The target was the response regulator PleD from Planctomycetota, possibly a single domain of it: MTKRVLDIGNCAFDHTAIRRMLEQRFGAEVRQAHSQAQALGMLKDVDLVLVNRRMDEDDSDGMPIIEAIKSNPETAHIPVMLISNFADYQSRAEKAGAAPGFGKGEMNSPATIERLAACLGEAVR

The starting binder was a nanobody, numbered sequentially like the target: QVQLVESGGGLVQPGRSLRLSCAASGYPVSISQSAWYRQAPGKQRELVASIIGSGITVYADSVKGRFTISRDNGKNTVYLQMNSLKPEDTAVYYCNVSDYPYWGQGTQVTVSS

Folding the sequences together gives this model.
């Protein structure tokens, strides 16, 4: 079963790198959003949400998006990961109900792949 | 491979100006969240200024009106123009793109009479 990922707030360069990794490692289908309003309208049949710390479109904070997804009973079941290399932001995201996330510099690390596999199933490669 | 090289620091008197440069390779600054941070001895690294792809800028309160972040997309380079320098601005300045954990060596700015 093809897993579906929503990638929120990353610029085109970073989104392409994330999408290629998810496609290659998990056979995932990846879509992109750039704002909270756009993202909340795209959650149907999504298996994992990735939220950048700051939105590429307007530099707004990604944390409210995590909070919105996790506070809504209809969407709270969807795993959410914060994308950040800063440990304090990752801790805040986990307290809001996110799964352990990753930073862009460790996108292909064994730890990141393991975290993604917990949400998407075993890597295809 | 993302590489960032900071330059343009130096020793200057209070009230003078410096322009810092951050040459990036392996990452396009034109669409990135680019930022300058600084770290004084014994202190945590702090955000000084940032600019995103659309051109929106953010500044620390301590530098507003004195510092200007900009970029040259053709050279893949981010700049920090620092005017009216104060001793409190003394630090090593680092650039960063899109919260990547890759930092250059930094460039030292020392403001002293």
């Amino acid at each position: 079963m093809t897993k579906r990922v929503l990638d929120i707030g990353n610029c085109a360069f970073d989104h392409t790198a994330i999408r290629r990794m998810l496609e290659q490692r998990f056979g995932a289908e990846v879509r992109q959003a750039h704002s909270q309003a756009q993202a909340l309208g795209m959650l149907k049949d999504v298996d994992l949400v990735l939220v950048n710390r700051r939105m590429d479109e307007d530099d707004s904070d990604g944390m409210p998006i995590i909070e919105a997804i996790k506070s809504n009973p209809e969407t709270a079941h969807i795993p959410v990961m914060l994308i950040s290399n800063f440990a304090d932001y990752q801790s805040r995201a986990e307290k809001a109900g996110a799964a352990p996330g990753f930073g862009k510099g460790e996108m292909n690390s064994p730890a990141t792949i393991e975290r993604l596999a917990a949400c998407l199933g075993e890597a295809v490669r | 491979q993302v590489q960032l090289v900071e330059s343009g620091g130096g020793l200057v008197q209070p009230g003078r100006s410096l322009r810092l440069s951050c040459a990036a390779s392996g990452y396009p600054v034109s669409i990135s969240q680019s930022a300058w941070y600084r770290q004084a001895p014994g202190k945590q690294r702090e955000l000084v200024a940032s600019i995103i792809g659309s051109g929106i800028t953010v500044y620390a309160d301590s530098v507003k009106g004195r510092f200007t972040i900009s970029r040259d997309n053709g050279k893949n380079t981010v700049y920090l123009q620092m005017n009216s320098l104060k001793p409190e601005d003394t630090a090593v300045y680092y650039c960063n793109v899109s919260d990547y954990p890759y930092w250059g060596q930094g460039t030292q700015v020392t403001v002293s009479s």

All structures and effects described here were computed by a predictive model, and real binding may differ.

The first variant combined S50R in CDR2 with Y100G in CDR3. S50 had grazed target D59, while Y100 had hydrogen-bonded to target D14 and packed against K104. Predicted binding was stronger, and the variant became the parent. R50 formed a salt bridge with D59, despite lying near the target's positive R53 and R54, and G100 only brushed target N85 and F86. The new charge pair may have helped, but the two substitutions were not separated.

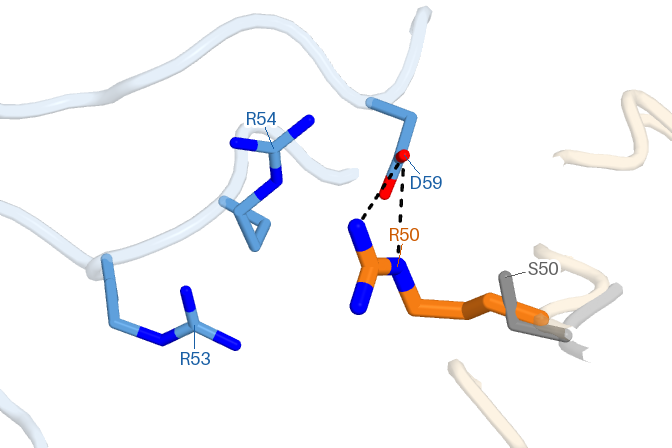
S50R near target R53, R54 and D59, with the old side chain gray, the new one orange and target residues blue. The close-ups each come from a single predicted structure, whose polar contacts are dashed; a bond that most other predictions lack is treated as absent in the text.

I52V and V58H both altered CDR2, where I52 had rested on target D58 and D59, and V58 on D59. The pair gave a predicted gain and was kept. V52 packed against target D56 and D59, H58 made little contact, and binder S54 gained hydrogen bonds to the backbone of target D56 and E57. A shorter side chain at 52 may have let CDR2 settle closer to this acidic loop.

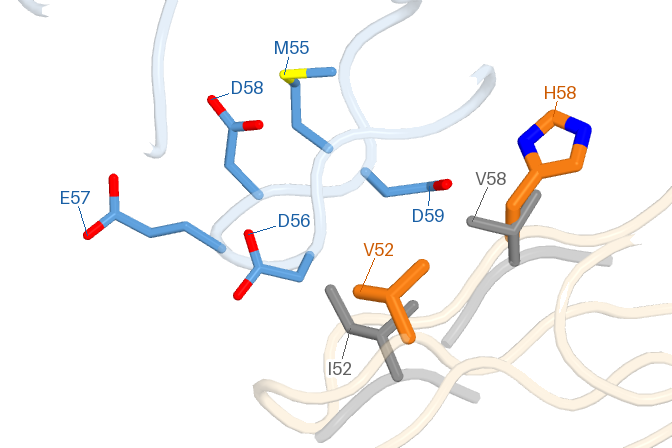
I52V and V58H beside the target stretch from M55 to D59.

P101V replaced a CDR3 proline that lay against target N85 and G105. Predicted binding weakened. The valine touched target K104 instead, and the binder lost packing on R54 and F86 and the hydrogen bond from D99 to target S84. The branched side chain probably displaced its neighbours.

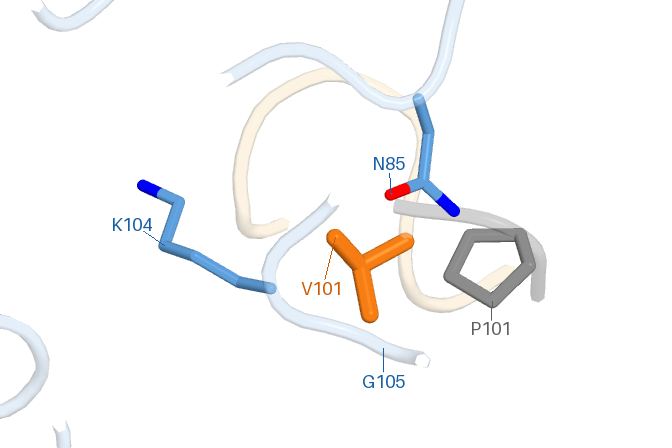
P101V with target N85, K104 and G105.

D99E and P101K changed that proline together with an aspartate that formed a salt bridge to target R53, hydrogen-bonded to S84 and N85, and packed on F86. The predicted loss was large, and no reliable binding pose emerged. Glutamate keeps the charge but may reach too far for this network, and lysine near target K104 could also have been unfavorable.

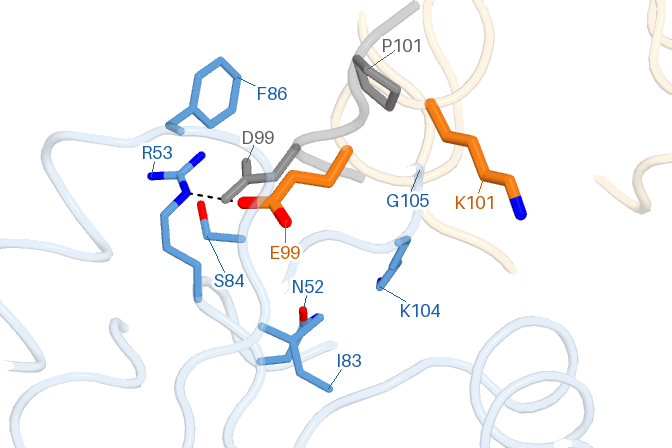
D99E and P101K near target R53, S84, F86 and K104.

R50S and D99S replaced the binder's salt-bridge partners for target D59 and R53, respectively. Predicted binding was much weaker, and the model could not place the binder with confidence. Losing both charge pairs was a plausible cause, though their shares were unknown.

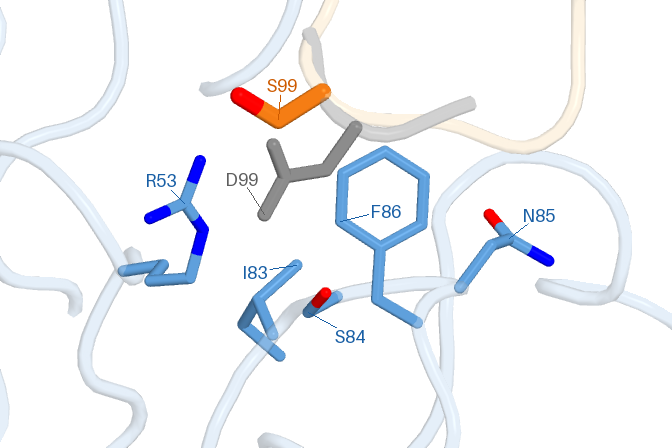
D99S, laid onto the earlier pose, near target R53, S84 and N85.

I56V and P101A trimmed an isoleucine that touched target D58 and the proline beside target N85 and G105. This brought a predicted gain, and both were carried forward. V56 still touched D58, and A101 met target K104. Some packing elsewhere disappeared, so the contacts did not readily explain the gain. Alanine may have fitted where valine had been too bulky.

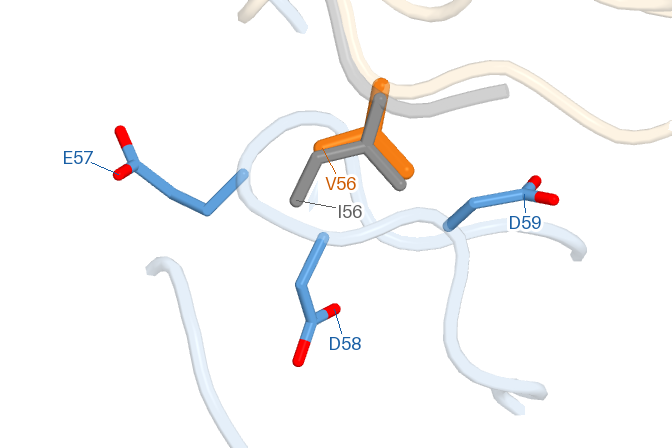
I56V beside target E57, D58 and D59.

In CDR1, S32H enlarged a serine that only skimmed target C11. The result was a predicted loss. The histidine packed on target C11 and F13 and hydrogen-bonded to D14, but binder Y27 lost its packing on F13 and D14, and S98 its hydrogen bond to D14. The ring apparently gained its contacts at the expense of others.

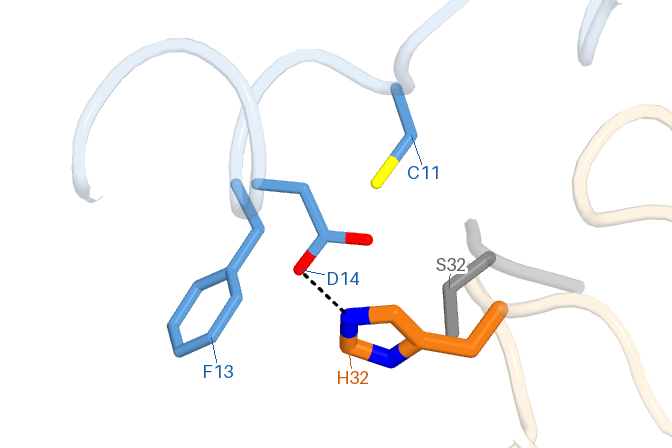
S32H with target C11, F13 and D14.

P28G removed a CDR1 proline that packed on target F13. Predicted binding strengthened, making this the new parent. Glycine hardly touched F13, and binder Y27 let go of F13 and D14. In exchange, S30 packed on F13, S32 hydrogen-bonded to target D56, and Q33 to the backbone of target R54. Glycine's flexibility probably allowed CDR1 to take up this arrangement.

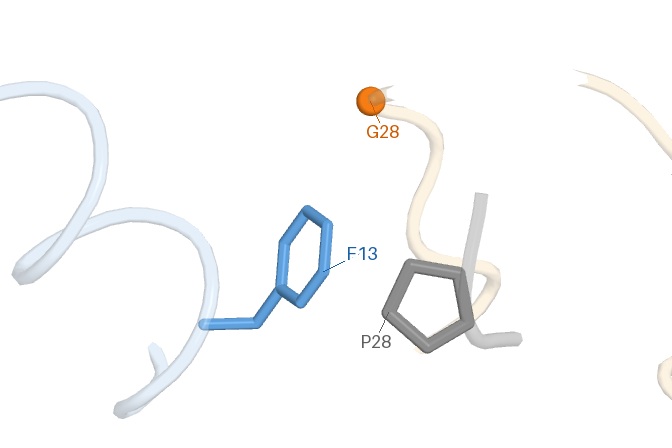
P28G near target F13, with the old binder laid onto the new pose.

G28L and V29I enlarged two residues that made only glancing contact with target F13. The variant was predicted to bind more weakly. L28 packed on F13, while I29 found no lasting partner. Binder Y27 returned to F13 and D14, but S30 left F13 and S32 lost target C11 and D56. CDR1 seemed to have slipped back toward its earlier arrangement.

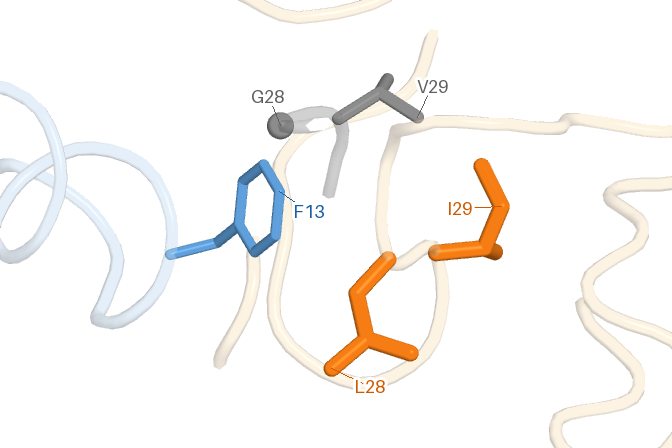
G28L and V29I near target F13, with the old binder laid onto the new pose.

Q33Y and G53F introduced aromatic rings. Q33 had hydrogen-bonded to target N52, R54 and D56, and the backbone of G53 to D56. A large predicted loss followed. Y33 made several hydrogen bonds of its own, and F53 packed on target C11 and D56, but binder S32 and V52 lost their hold on D56, and S98 on K104. Either ring, or both, may have crowded the site around D56.

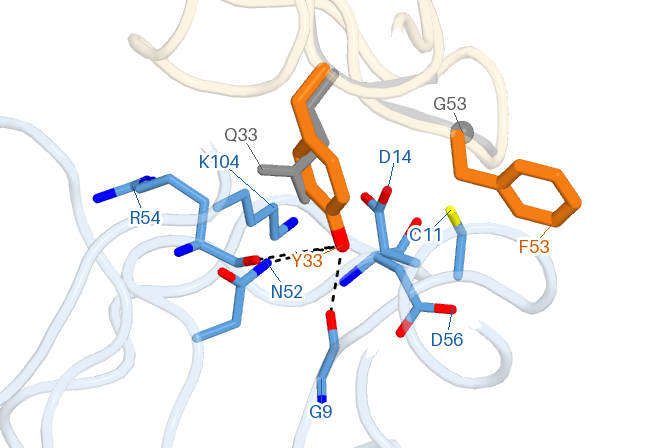
Q33Y and G53F among target G9, C11, N52, R54 and D56.

V52L and A101N enlarged the valine on target D56 and D59 and the alanine that now lightly touched target N85, K104 and G105. Predicted binding fell sharply, leaving no dependable pose. Both sites may have had little spare room, but the pairing hid which mattered.

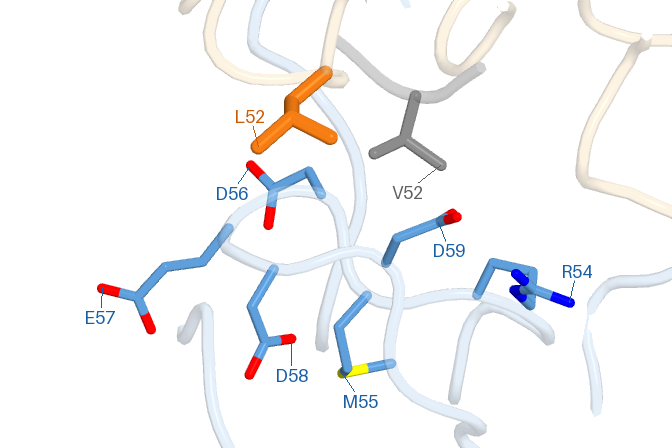
V52L beside the target stretch from R54 to D59.

V52I restored the original isoleucine at the contact with target D56 and D59, while S98V replaced a serine lying on target K104. Together they caused a large predicted loss. Both new residues kept those contacts, and binder Q33 gained a hydrogen bond to K104, but S32 and Q33 lost theirs to D56. The added bulk at either site may have shifted CDR1.

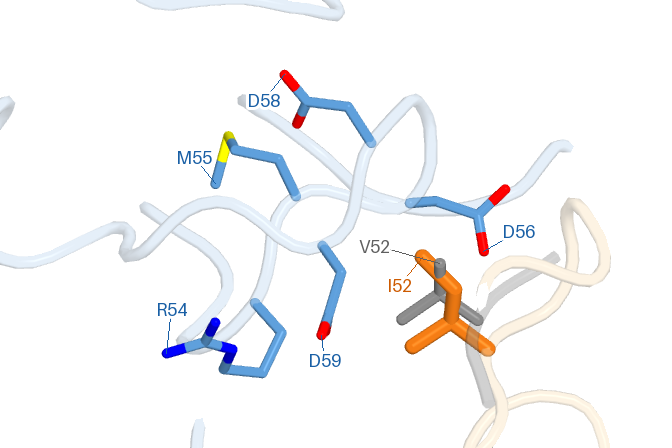
V52I with target R54, D56, D58 and D59.

V52F put a ring in place of the same valine on target D56 and D59, and Y102D replaced a tyrosine packed against target G105. Predicted binding was far weaker, with no trustworthy pose. Every enlargement of V52 had now fared badly, which suggested limited space, although each had come with a second substitution.

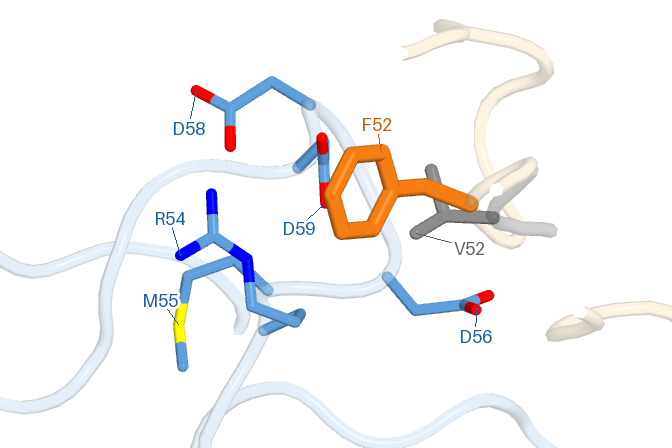
V52F, laid onto the earlier pose, near target R54, D56 and D59.

A101P alone put proline back in place of the alanine that brushed target N85, K104 and G105. The predicted loss was large, and the binder could no longer be placed reliably. Earlier parents had accommodated this proline, so its rigid ring was probably incompatible with the way the altered binder now sat.

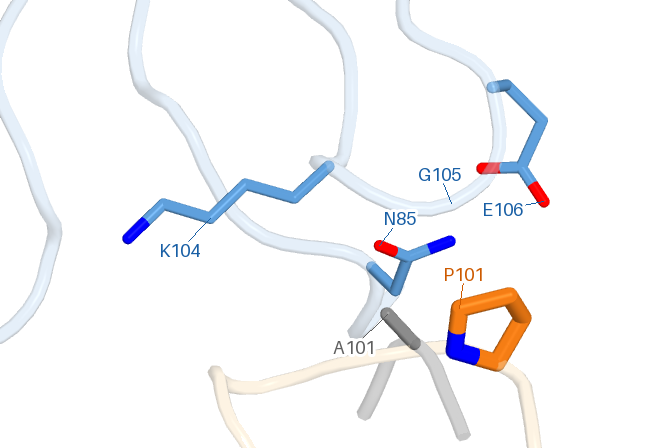
A101P, laid onto the earlier pose, near target N85, K104, G105 and E106.

S30T and N96F enlarged a serine packed on target F13 and an asparagine at the edge of target F86. Predicted binding dropped steeply, and no convincing pose remained. Without one, the cause was unclear, though a new ring beside F86 could have obstructed the existing packing.

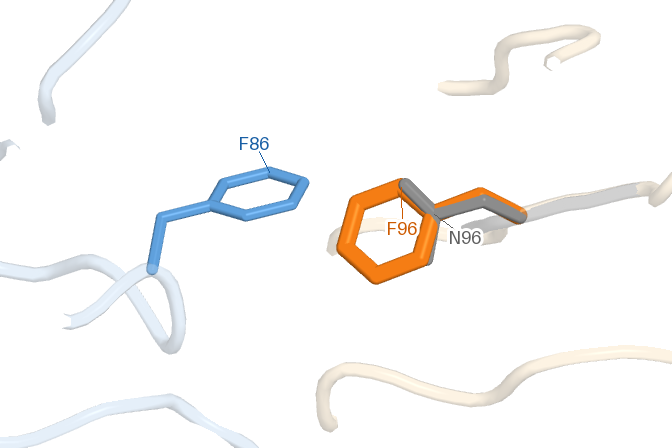
N96F, laid onto the earlier pose, beside target F86.

S30D and S54E made two serines acidic. S30 had lain on target F13, and S54 had hydrogen-bonded to the backbone of target D56 and E57. This variant showed a large predicted loss and had no credible pose. Repulsion between E54 and the acidic target loop was a likely contributor, and a charge against F13 may have added to it.

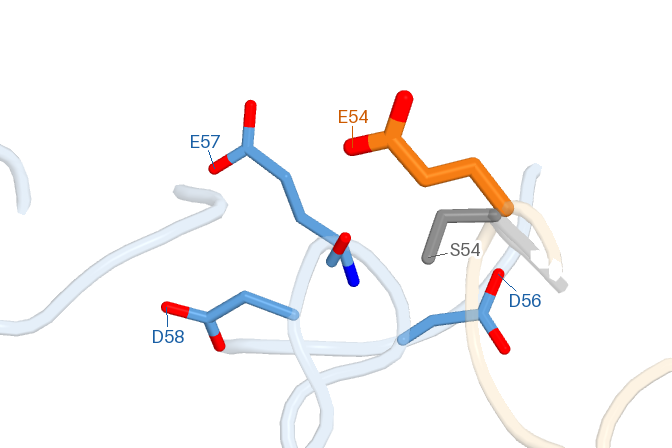
S54E, laid onto the earlier pose, near target D56, E57 and D58.

G28D added a side chain where glycine scarcely reached target F13. Predicted binding was weaker. D28 packed on F13 and binder Y27 regained F13 and D14, while S30 lost F13, S32 its hydrogen bond to target D56, and Q33 its bond to target R54. The resemblance to the leucine variant suggested that glycine's backbone freedom mattered more than side-chain chemistry.

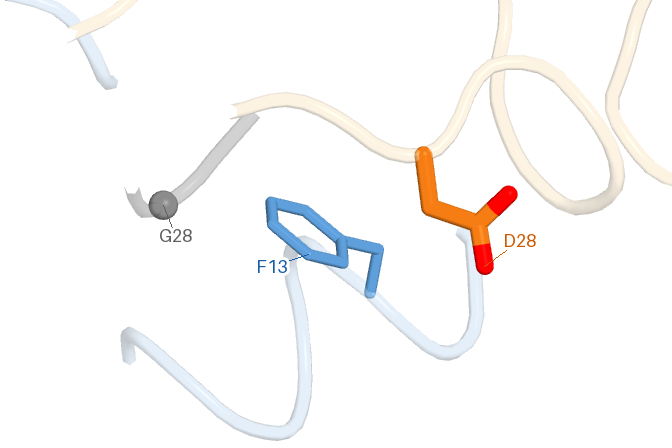
G28D near target F13, with the old binder laid onto the new pose.

V56I lengthened the valine resting on target D58 and D59. Predicted binding was essentially unchanged, and the parent was retained. Isoleucine made the same contacts. This hinted that the earlier gain from I56V with P101A had come mainly from the alanine.

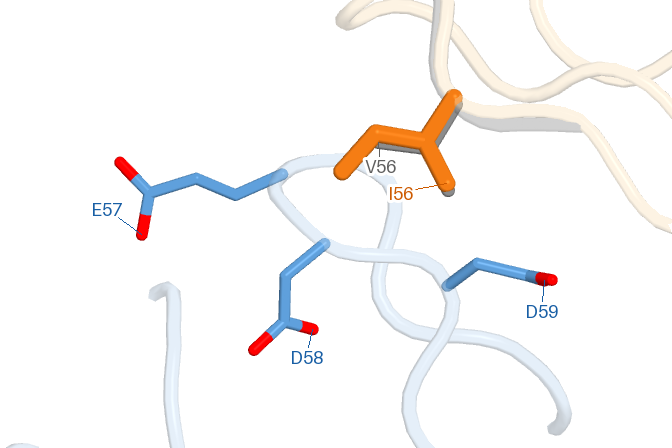
V56I beside target E57, D58 and D59.

The best design overall carried P28G, S50R, I52V, I56V, V58H, Y100G and P101A. It had a confidently modelled interface and much stronger predicted binding than the starting nanobody.

Its sequence was: QVQLVESGGGLVQPGRSLRLSCAASGYGVSISQSAWYRQAPGKQRELVARIVGSGVTHYADSVKGRFTISRDNGKNTVYLQMNSLKPEDTAVYYCNVSDGAYWGQGTQVTVSS

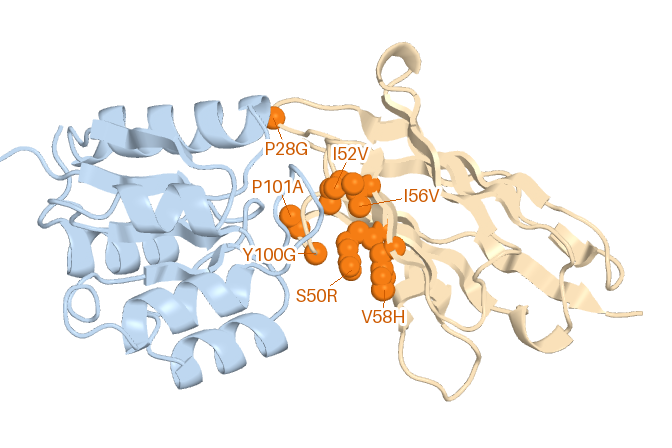
The final complex, with the target pale blue, the binder pale orange and side chains that differ from the start as orange spheres.

For this target, the predictions favor a close, largely polar fit against the loop from R53 to D59. Binder R50 and D99 supply opposite charges for target D59 and R53, with D99 also bonding to S84 and N85. Binder S32 and Q33 and the backbones of G53 and S54 provide hydrogen bonds around target D56. Packing comes from binder S30 on target F13, Y37 and W103 on F86, S98 on K104, and Y102 on G105.

The predictions also favor small residues at several binder positions, most clearly glycine at 28, serine at 32 and alanine at 101, and probably valine at 52. Position 56 accepts valine or isoleucine. They weigh against side chains at 28 that draw Y27 back onto the target, and against proline or larger residues at 101. On the less certain evidence of paired substitutions, it also seems best to avoid replacing D99, adding rings near target D56, or placing negative charge against the acidic loop.